Designing a minibinder against a bacterial cupin domain

The site on this bacterial cupin domain-containing protein is built largely from beta strands, with aromatic and branched hydrophobic side chains set among polar and charged ones. A binder has to cover the greasy parts without stranding polar groups away from water. Here a 70-residue helical minibinder takes on that problem with its N-terminal loop and first two helices.

Target sequence: MSVFPDIVRRLPEAGLSIDGLTIHISHSDTHEVWFLHSEAPVDYPPHAHSAQWGIVLTGEIEITMQGKRRCFAKGDSYYLPEGVEHSVKMSAGYAEIIFVNEPDFLGRTAAASRAID

Starting binder sequence: SEKGPMSKENQKIFANDIVELAKQSEDSKEQLEILEIVVSQFLKRFPNGEAKESMEKLKKAIEKTKKALQ

The two are predicted to dock like this:
Amino acid sequence: MSVFPDIVRRLPEAGLSIDGLTIHISHSDTHEVWFLHSEAPVDYPPHAHSAQWGIVLTGEIEITMQGKRRCFAKGDSYYLPEGVEHSVKMSAGYAEIIFVNEPDFLGRTAAASRAID
Amino acid sequence: SEKGPMSKENQKIFANDIVELAKQSEDSKEQLEILEIVVSQFLKRFPNGEAKESMEKLKKAIEKTKKALQ
């Protein structure tokens, strides 16, 4: 079950087609805040996008960047610089909050995922 | 150069988003722990930012509420 309150769950969802992954988005003129929850494990391929700062709420995420693997768990945070290629693996039941420095990040992330390969 | 990836303007907007999340969250142990994580990481990331005072105030409110639930 989602750890997020009802006001978050009523926010628009991302249009990404990834089974078991739900992203609710608070959108503004200058940035987005993503409220991410995954019921199933996610293995997301290498991609790059605007800088983001993630805060892990539940579960674990493994981020591979420039050949190095880093694991973050509940209470940890991480930073992904703009334009740096990375891939991620999320555990089942994973949740995080992501702060992205670009207001149309969702559309760019989807396009970047299709274009990377 | 820049002190982080998020501009001072965006830091204030993000801090306000955290405050709104806190207002809409339940006063449950699980929700308060999530808020504490978010606020603490914000303060660690932006220790000298314009939103420092508002986030410290929120952190104290979270601690007070957690104590009241004991």
């Amino acid at each position: 079950m989602s750890v997020f309150p009802d006001i978050v769950r009523r926010l628009p969802e991302a249009g990404l087609s990834i089974d078991g992954l739900t992203i609710h988005i608070s959108h503004s003129d200058t940035h987005e805040v993503w409220f991410l929850h995954s019921e199933a494990p996610v293995d997301y391929p290498p991609h790059a996008h605007s800088a983001q700062w993630g805060i892990v709420l539940t579960g674990e995420i493994e981020i591979t960047m420039q050949g190095k693997r880093r694991c973050f768990a509940k209470g940890d945070s991480y930073y992904l610089p703009e334009g740096v290629e990375h891939s991620v693996k999320m555990s089942a039941g994973y949740a995080e909050i992501i702060f992205v420095n670009e207001p149309d990040f969702l559309g760019r992330t989807a396009a970047a995922s299709r274009a990377i390969d | 150069s820049e002190k982080g990836p998020m501009s001072k303007e965006n830091q204030k907007i993000f801090a306000n988003d955290i405050v709104e999340l806190a207002k809409q969250s339940e006063d449950s142990k699980e929700q308060l722990e999530i808020l504490e994580i978010v606020v603490s990481q914000f303060l660690k990331r932006f220790p000298n930012g314009e939103a420092k005072e508002s986030m410290e105030k929120l952190k104290k409110a979270i601690e007070k509420t957690k104590k009241a639930l004991q």

All the structures and binding effects below come from calculation rather than experiment. Each step mutates the current lead, the best design so far, and is compared with it.

1. M6L, F14L, L21I and Q41R together decrease predicted affinity, so the starting design stays. In that design, binder M6 and F14 rest on target F99, F14 also meets target W53, and L21 touches target P5. Binder Q41 hydrogen bonds to target S77 and the G75 backbone, an arrangement a longer, charged arginine may not reproduce. The variant has no reliable pose, and any of the mutations could be responsible.

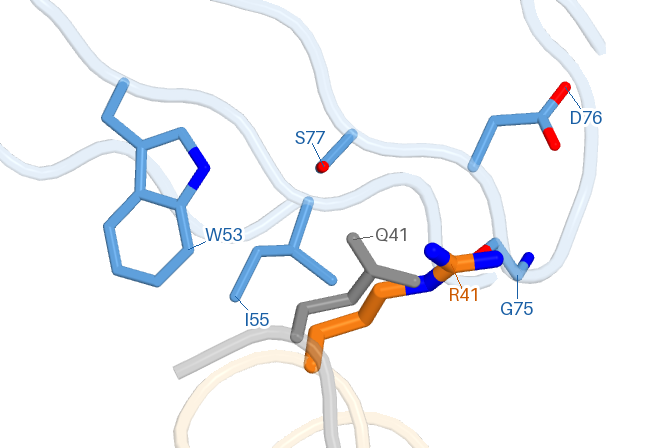
Q41R near target W53, I55, G75 and S77, with the old side chain gray, the new one orange and target residues blue. Each close-up shows one of several predicted models, with close polar atoms joined by dashes; some don't hold up in repeat predictions, and the text doesn't count them.

2. With F14M alone, predicted affinity decreases and the mutation is dropped. Methionine keeps this helix 1 position hydrophobic, but its placement is uncertain. The likely lesson is that target W53 and F99 suit a broad, rigid ring better than a flexible chain.

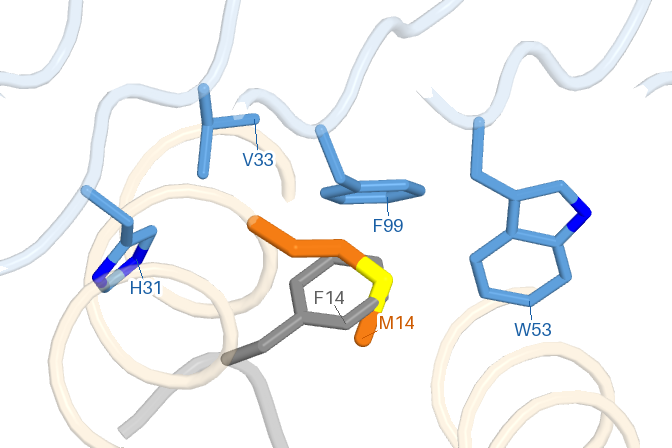
F14M laid onto the earlier pose, beside target W53 and F99.

3. Predicted affinity increases with M6F, S25A and Q31N, giving a new lead. In the binder's N-terminal loop, position 6 moves from target F99 to W53 and Y79, plausible partners for an aromatic ring. Binder N31 sits more firmly on target P5, A25 grazes target I7, and Q41 adds a hydrogen bond to the target S77 backbone. Some contacts elsewhere disappear, and the net gain belongs to the whole set.

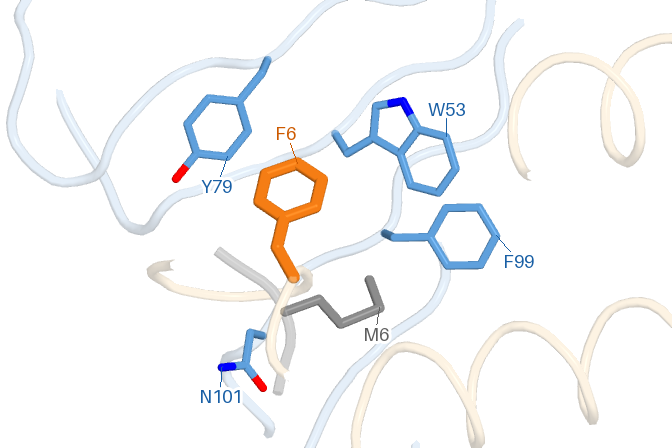
M6F among target W53, Y79, F99 and N101.

4. G4V, Q24K and N31E decrease predicted affinity and are discarded. In the lead, the binder's G4 backbone hydrogen bonds to target N101, while Q24 and N31 lie against target I7 and P5. Valine may restrict the loop awkwardly, or the new charges may suit those nonpolar partners poorly. Without a trustworthy pose, both remain guesses.

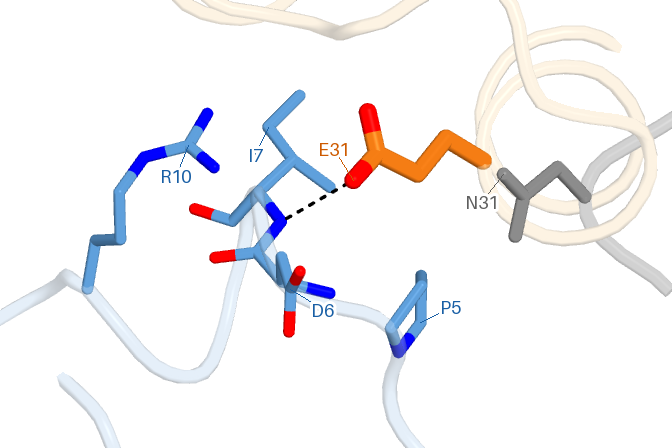
N31E near target P5, D6, I7 and R10.

5. L21Q with Q24R brings a large decrease in predicted affinity, and the lead stands. Both helix 1 positions had contacted target I7, and the variant cannot be placed with confidence. Replacing leucine with an amide probably weakens a hydrophobic patch, though the arginine may contribute too.

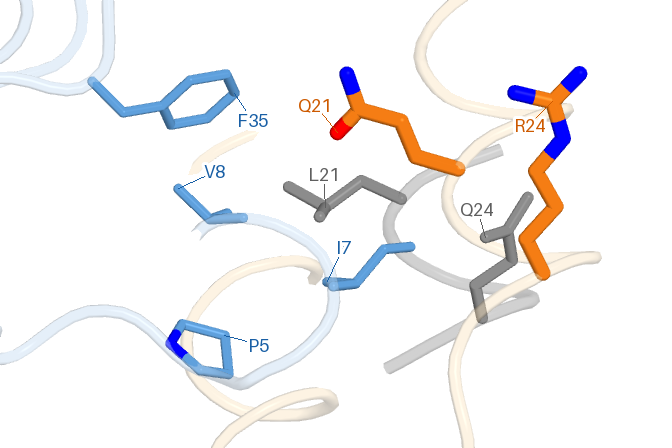
L21Q and Q24R near target P5, I7, V8 and F35.

6. For F6Y, F14Y, D17N and F46K, predicted affinity decreases sharply, so none is kept. The binder's three phenylalanines had covered target W53, Y79, H31 and F99, and its D17 had hydrogen bonded to target H31. No dependable pose emerges. Hydroxyls and a lysine could be costly to bury on this aromatic surface, and asparagine may be a weaker partner for histidine.

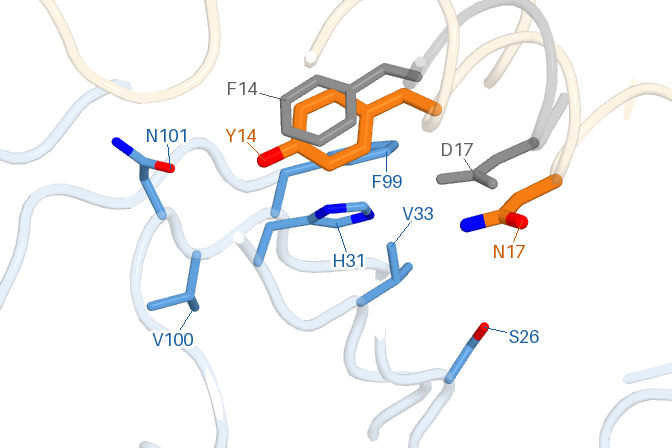
F14Y and D17N near target H31, V33, F99 and N101.

7. Combining S1N, G4P, N31G and K59L decreases predicted affinity, leaving the lead in place. Binder position 4 trades its backbone hydrogen bond to target N101 for proline contacts with W53 and Y79. Meanwhile, binder F6 leaves target Y79 for N101, and Q41 loses some packing. G31 gives up target P5, and glycine could also destabilize helix 2. Binder positions 1 and 59 have no lasting target contact before or after.

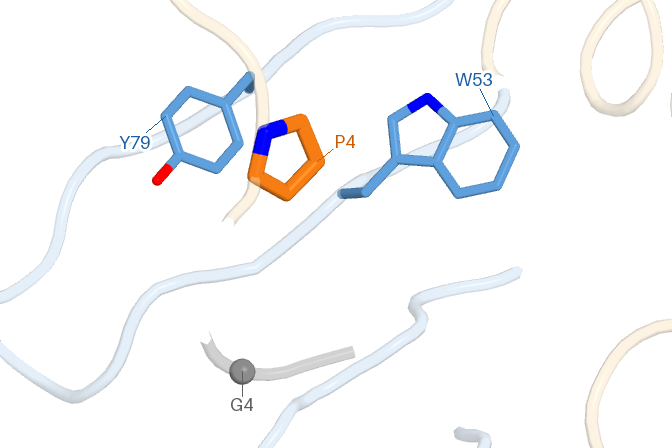
G4P beside target W53 and Y79, with the old binder laid onto the new pose.

8. Predicted affinity decreases with P5V, N10Q and E33R, which are set aside. In the lead, binder P5 nestles against target A51, W53 and Y79, N10 hydrogen bonds to target N101, and E33 forms a salt bridge with target K74. The charge reversal is a tempting explanation, but the variant's pose is unresolved and the other mutations also alter contact residues.

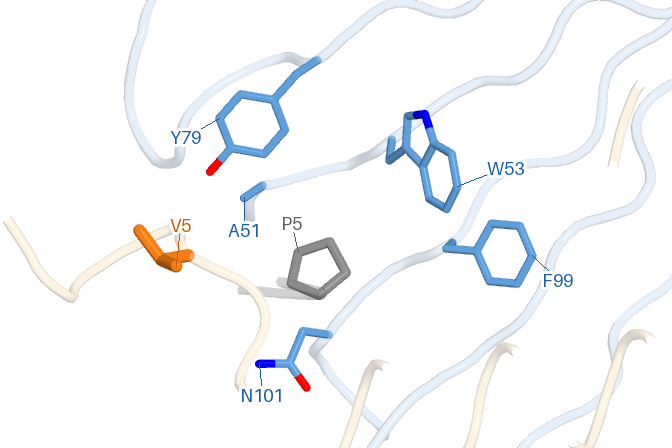
P5V laid onto the earlier pose, near target A51, W53 and Y79.

9. I13Y by itself produces a large increase in predicted affinity and joins the lead. The binder's isoleucine had touched target H31, and tyrosine reaches both H31 and T30. A flat ring with a polar tip probably suits this polar loop, covering more surface while remaining compatible with water. The gain comes despite binder G4 losing its hydrogen bond to target N101.

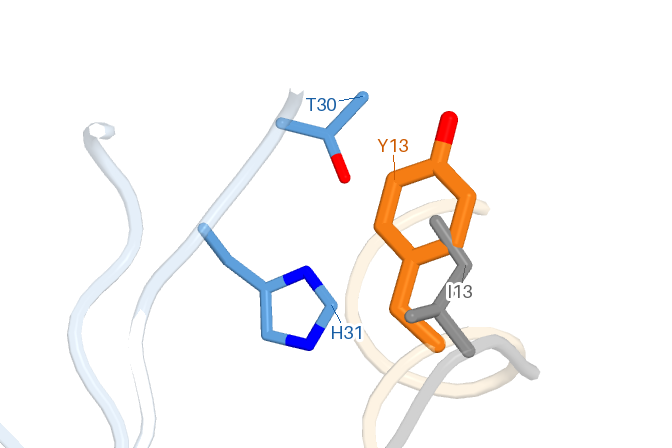
I13Y beside target T30 and H31.

10. F6Q and V38L decrease predicted affinity substantially and are not retained. Binder F6 had been lodged among target Q52, W53, Y79 and N101, where glutamine would offer much less nonpolar surface. Binder V38, in helix 2, only brushed target I55, L57 and I97. Leucine might seem able to fill that space, but no credible pose shows whether it fits.

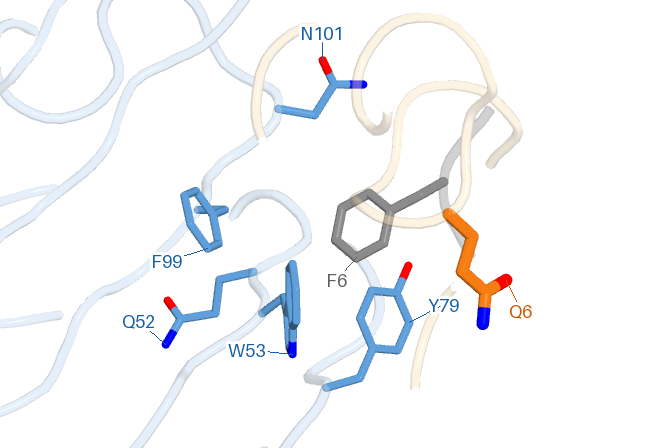
F6Q among target Q52, W53, Y79 and N101.

11. With G4P, N10T, R45A and M55L, predicted affinity increases, and all four carry forward. Binder P4 lies against target W53 and Y79, replacing glycine's backbone hydrogen bond to Y79. Binder T10 hydrogen bonds to target N101, which asparagine had come to touch only lightly. A45 keeps target W53 but releases Y79, perhaps making room for the loop, while L55 in helix 3 stays off the interface. The binder's S1 and E2 also gain polar contacts, including a salt bridge from E2 to target R70. G4P made the same ring contacts in step 7, so those alone do not guarantee a gain.

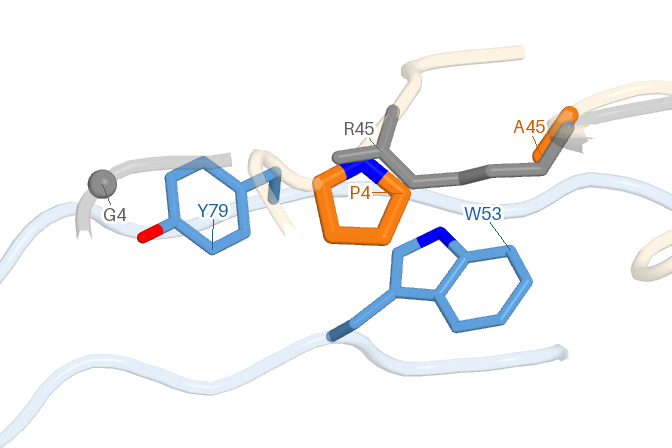
G4P and R45A near target W53 and Y79, with the old binder laid onto the new pose.

12. S1L plus D17Y decreases predicted affinity, so the lead is unchanged. Binder position 1 loses its hydrogen bond to the target S77 backbone and merely skims Y79. Binder Y17 reaches target S26 and F35, but surrenders aspartate's hydrogen bond to H31. Nearby, binder Y13 loses target T30 while hydrogen bonding to S28. The new contacts apparently fail to repay the lost ones.

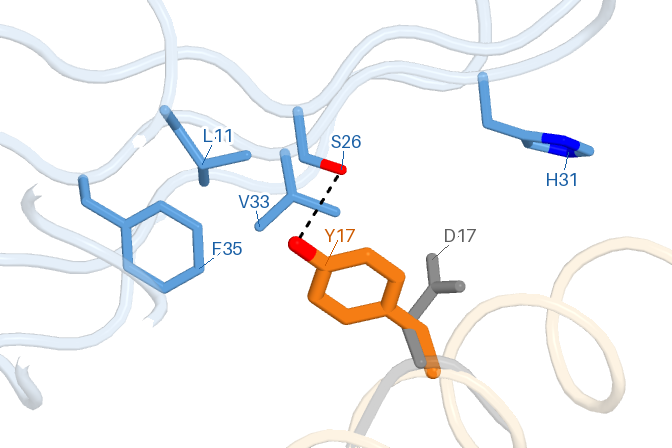
D17Y among target S26, H31, V33 and F35.

13. P5E and A22F increase predicted affinity, and this variant takes over as the lead. Binder E5 still leans on target Y79, while F22 reaches target P5 from a helix 1 position that had no stable contact. Binder F6 regains target Y79 and I18 engages target F35 and I97, although S1 and E2 lose hydrogen bonds. Broader hydrophobic coverage is a plausible cause, but neither mutation is tested alone.

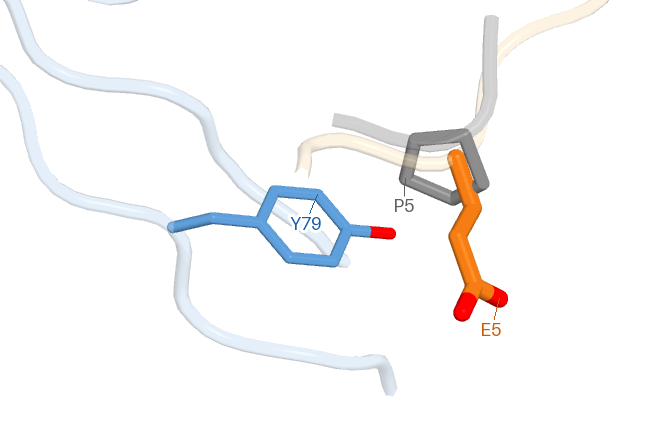
P5E beside target Y79.

14. E2R leaves predicted affinity essentially unchanged and is not adopted. By now the binder's glutamate only grazes target Y79. Arginine puts a positive charge near target R70 at no clear cost, perhaps because the chain end is mobile and solvated.

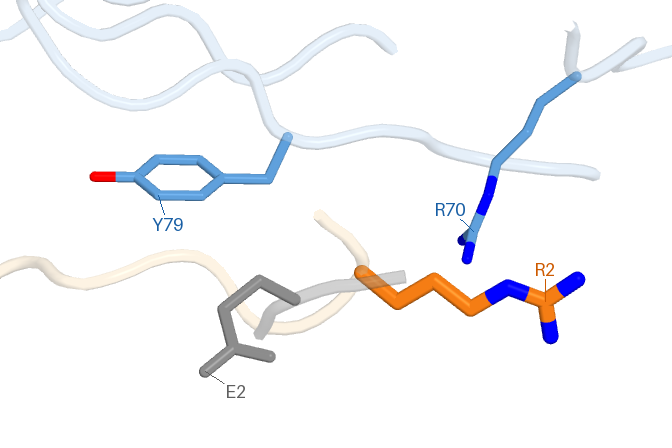
E2R near target R70 and Y79.

15. A large decrease in predicted affinity follows S1Y and L21I, and both are dropped. Binder Y1 spreads over target M65, R70, F72 and L80 and forms a backbone hydrogen bond with Y79, where serine had no persistent partner. Binder I21 keeps target F35 but loses I7 and V8. Leucine's shape may matter more than the added terminal contacts, although the tyrosine could carry its own cost.

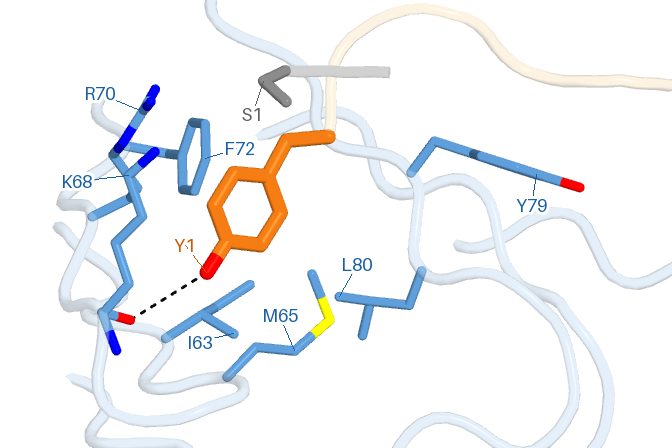
S1Y among target M65, R70, F72, Y79 and L80.

16. Predicted affinity decreases steeply with E5R, T10S, L21E and E33Q, so the lead holds. These alter the binder's contacts with target Y79, N101, the I7/V8/F35 patch and K74, respectively, and leave the pose in doubt. A carboxylate in leucine's hydrophobic niche is the likeliest problem, in keeping with steps 5 and 15, but it is not isolated.

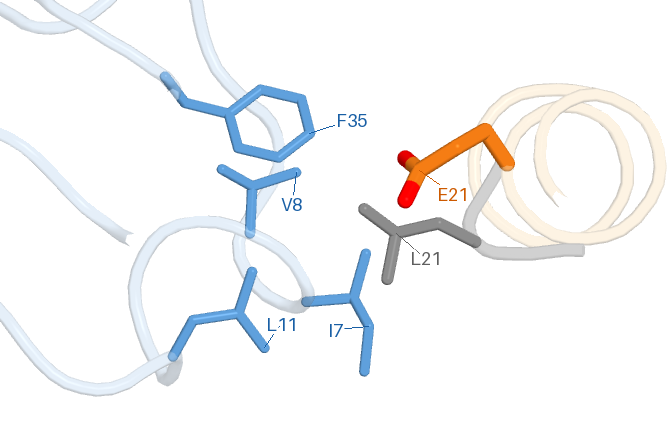
L21E laid onto the earlier pose, near target I7, V8, L11 and F35.

17. E33R alone makes no appreciable difference to predicted affinity, and the lead keeps glutamate. Binder R33 loses the salt bridge and sits near the like charge of target K74, but hydrogen bonds to target T58 and the L57 backbone. These may compensate, which suggests that E33R was not the main problem in step 8.

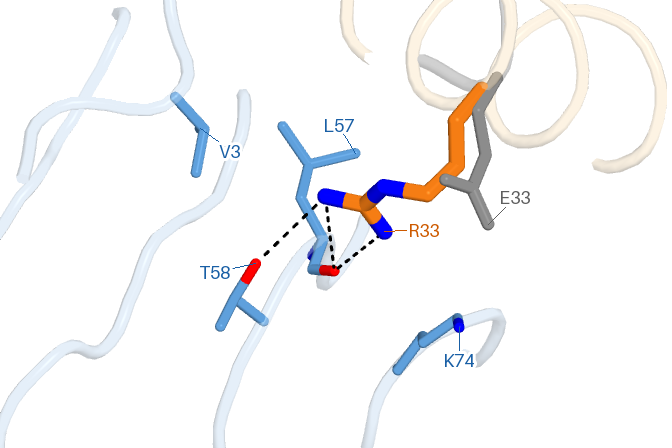
E33R near target L57, T58 and K74.

The best design is the lead from step 13, with a confidently modelled interface and much higher predicted affinity than the start. It carries G4P, P5E, M6F, N10T, I13Y, A22F, S25A, Q31N, R45A and M55L.

Final binder sequence: SEKPEFSKETQKYFANDIVELFKQAEDSKENLEILEIVVSQFLKAFPNGEAKESLEKLKKAIEKTKKALQ

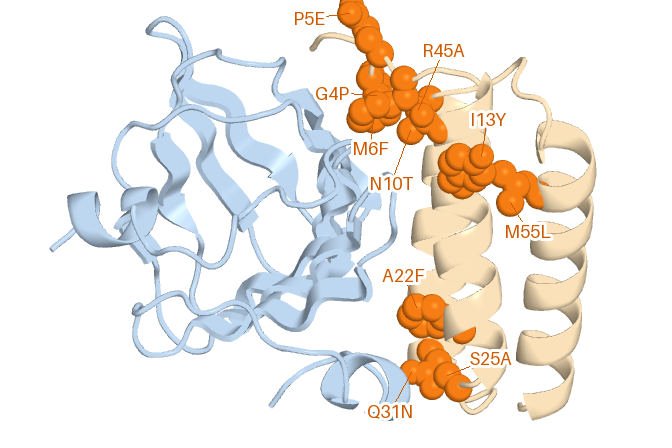
The final complex, with the target pale blue, the binder pale orange and side chains that differ from the start as orange spheres.

The predictions favor nonpolar rings over the target's aromatic patch: binder P4, F6, F42 and F46 around W53, and F14 on F99. They also favor tyrosine at binder position 13, against target H31. The preferences at 13 and 14 are the best supported, since each rests on a single mutation.

Along helix 1, the favored arrangement puts binder I18 on target F35 and I97, L21 on target I7, V8 and F35, and F22 on target P5. In helix 2, binder I34 and I37 cover target L57. Binder D17 and Q41 supply hydrogen bonds to target H31 and to G75 and S77, while binder positions 2 and 33 tolerate either charge.

The predictions argue against a flexible chain at binder position 14 and, less directly, against polar groups at 6 or 21, isoleucine at 21, and bulky additions at the N-terminus that come at the expense of established contacts.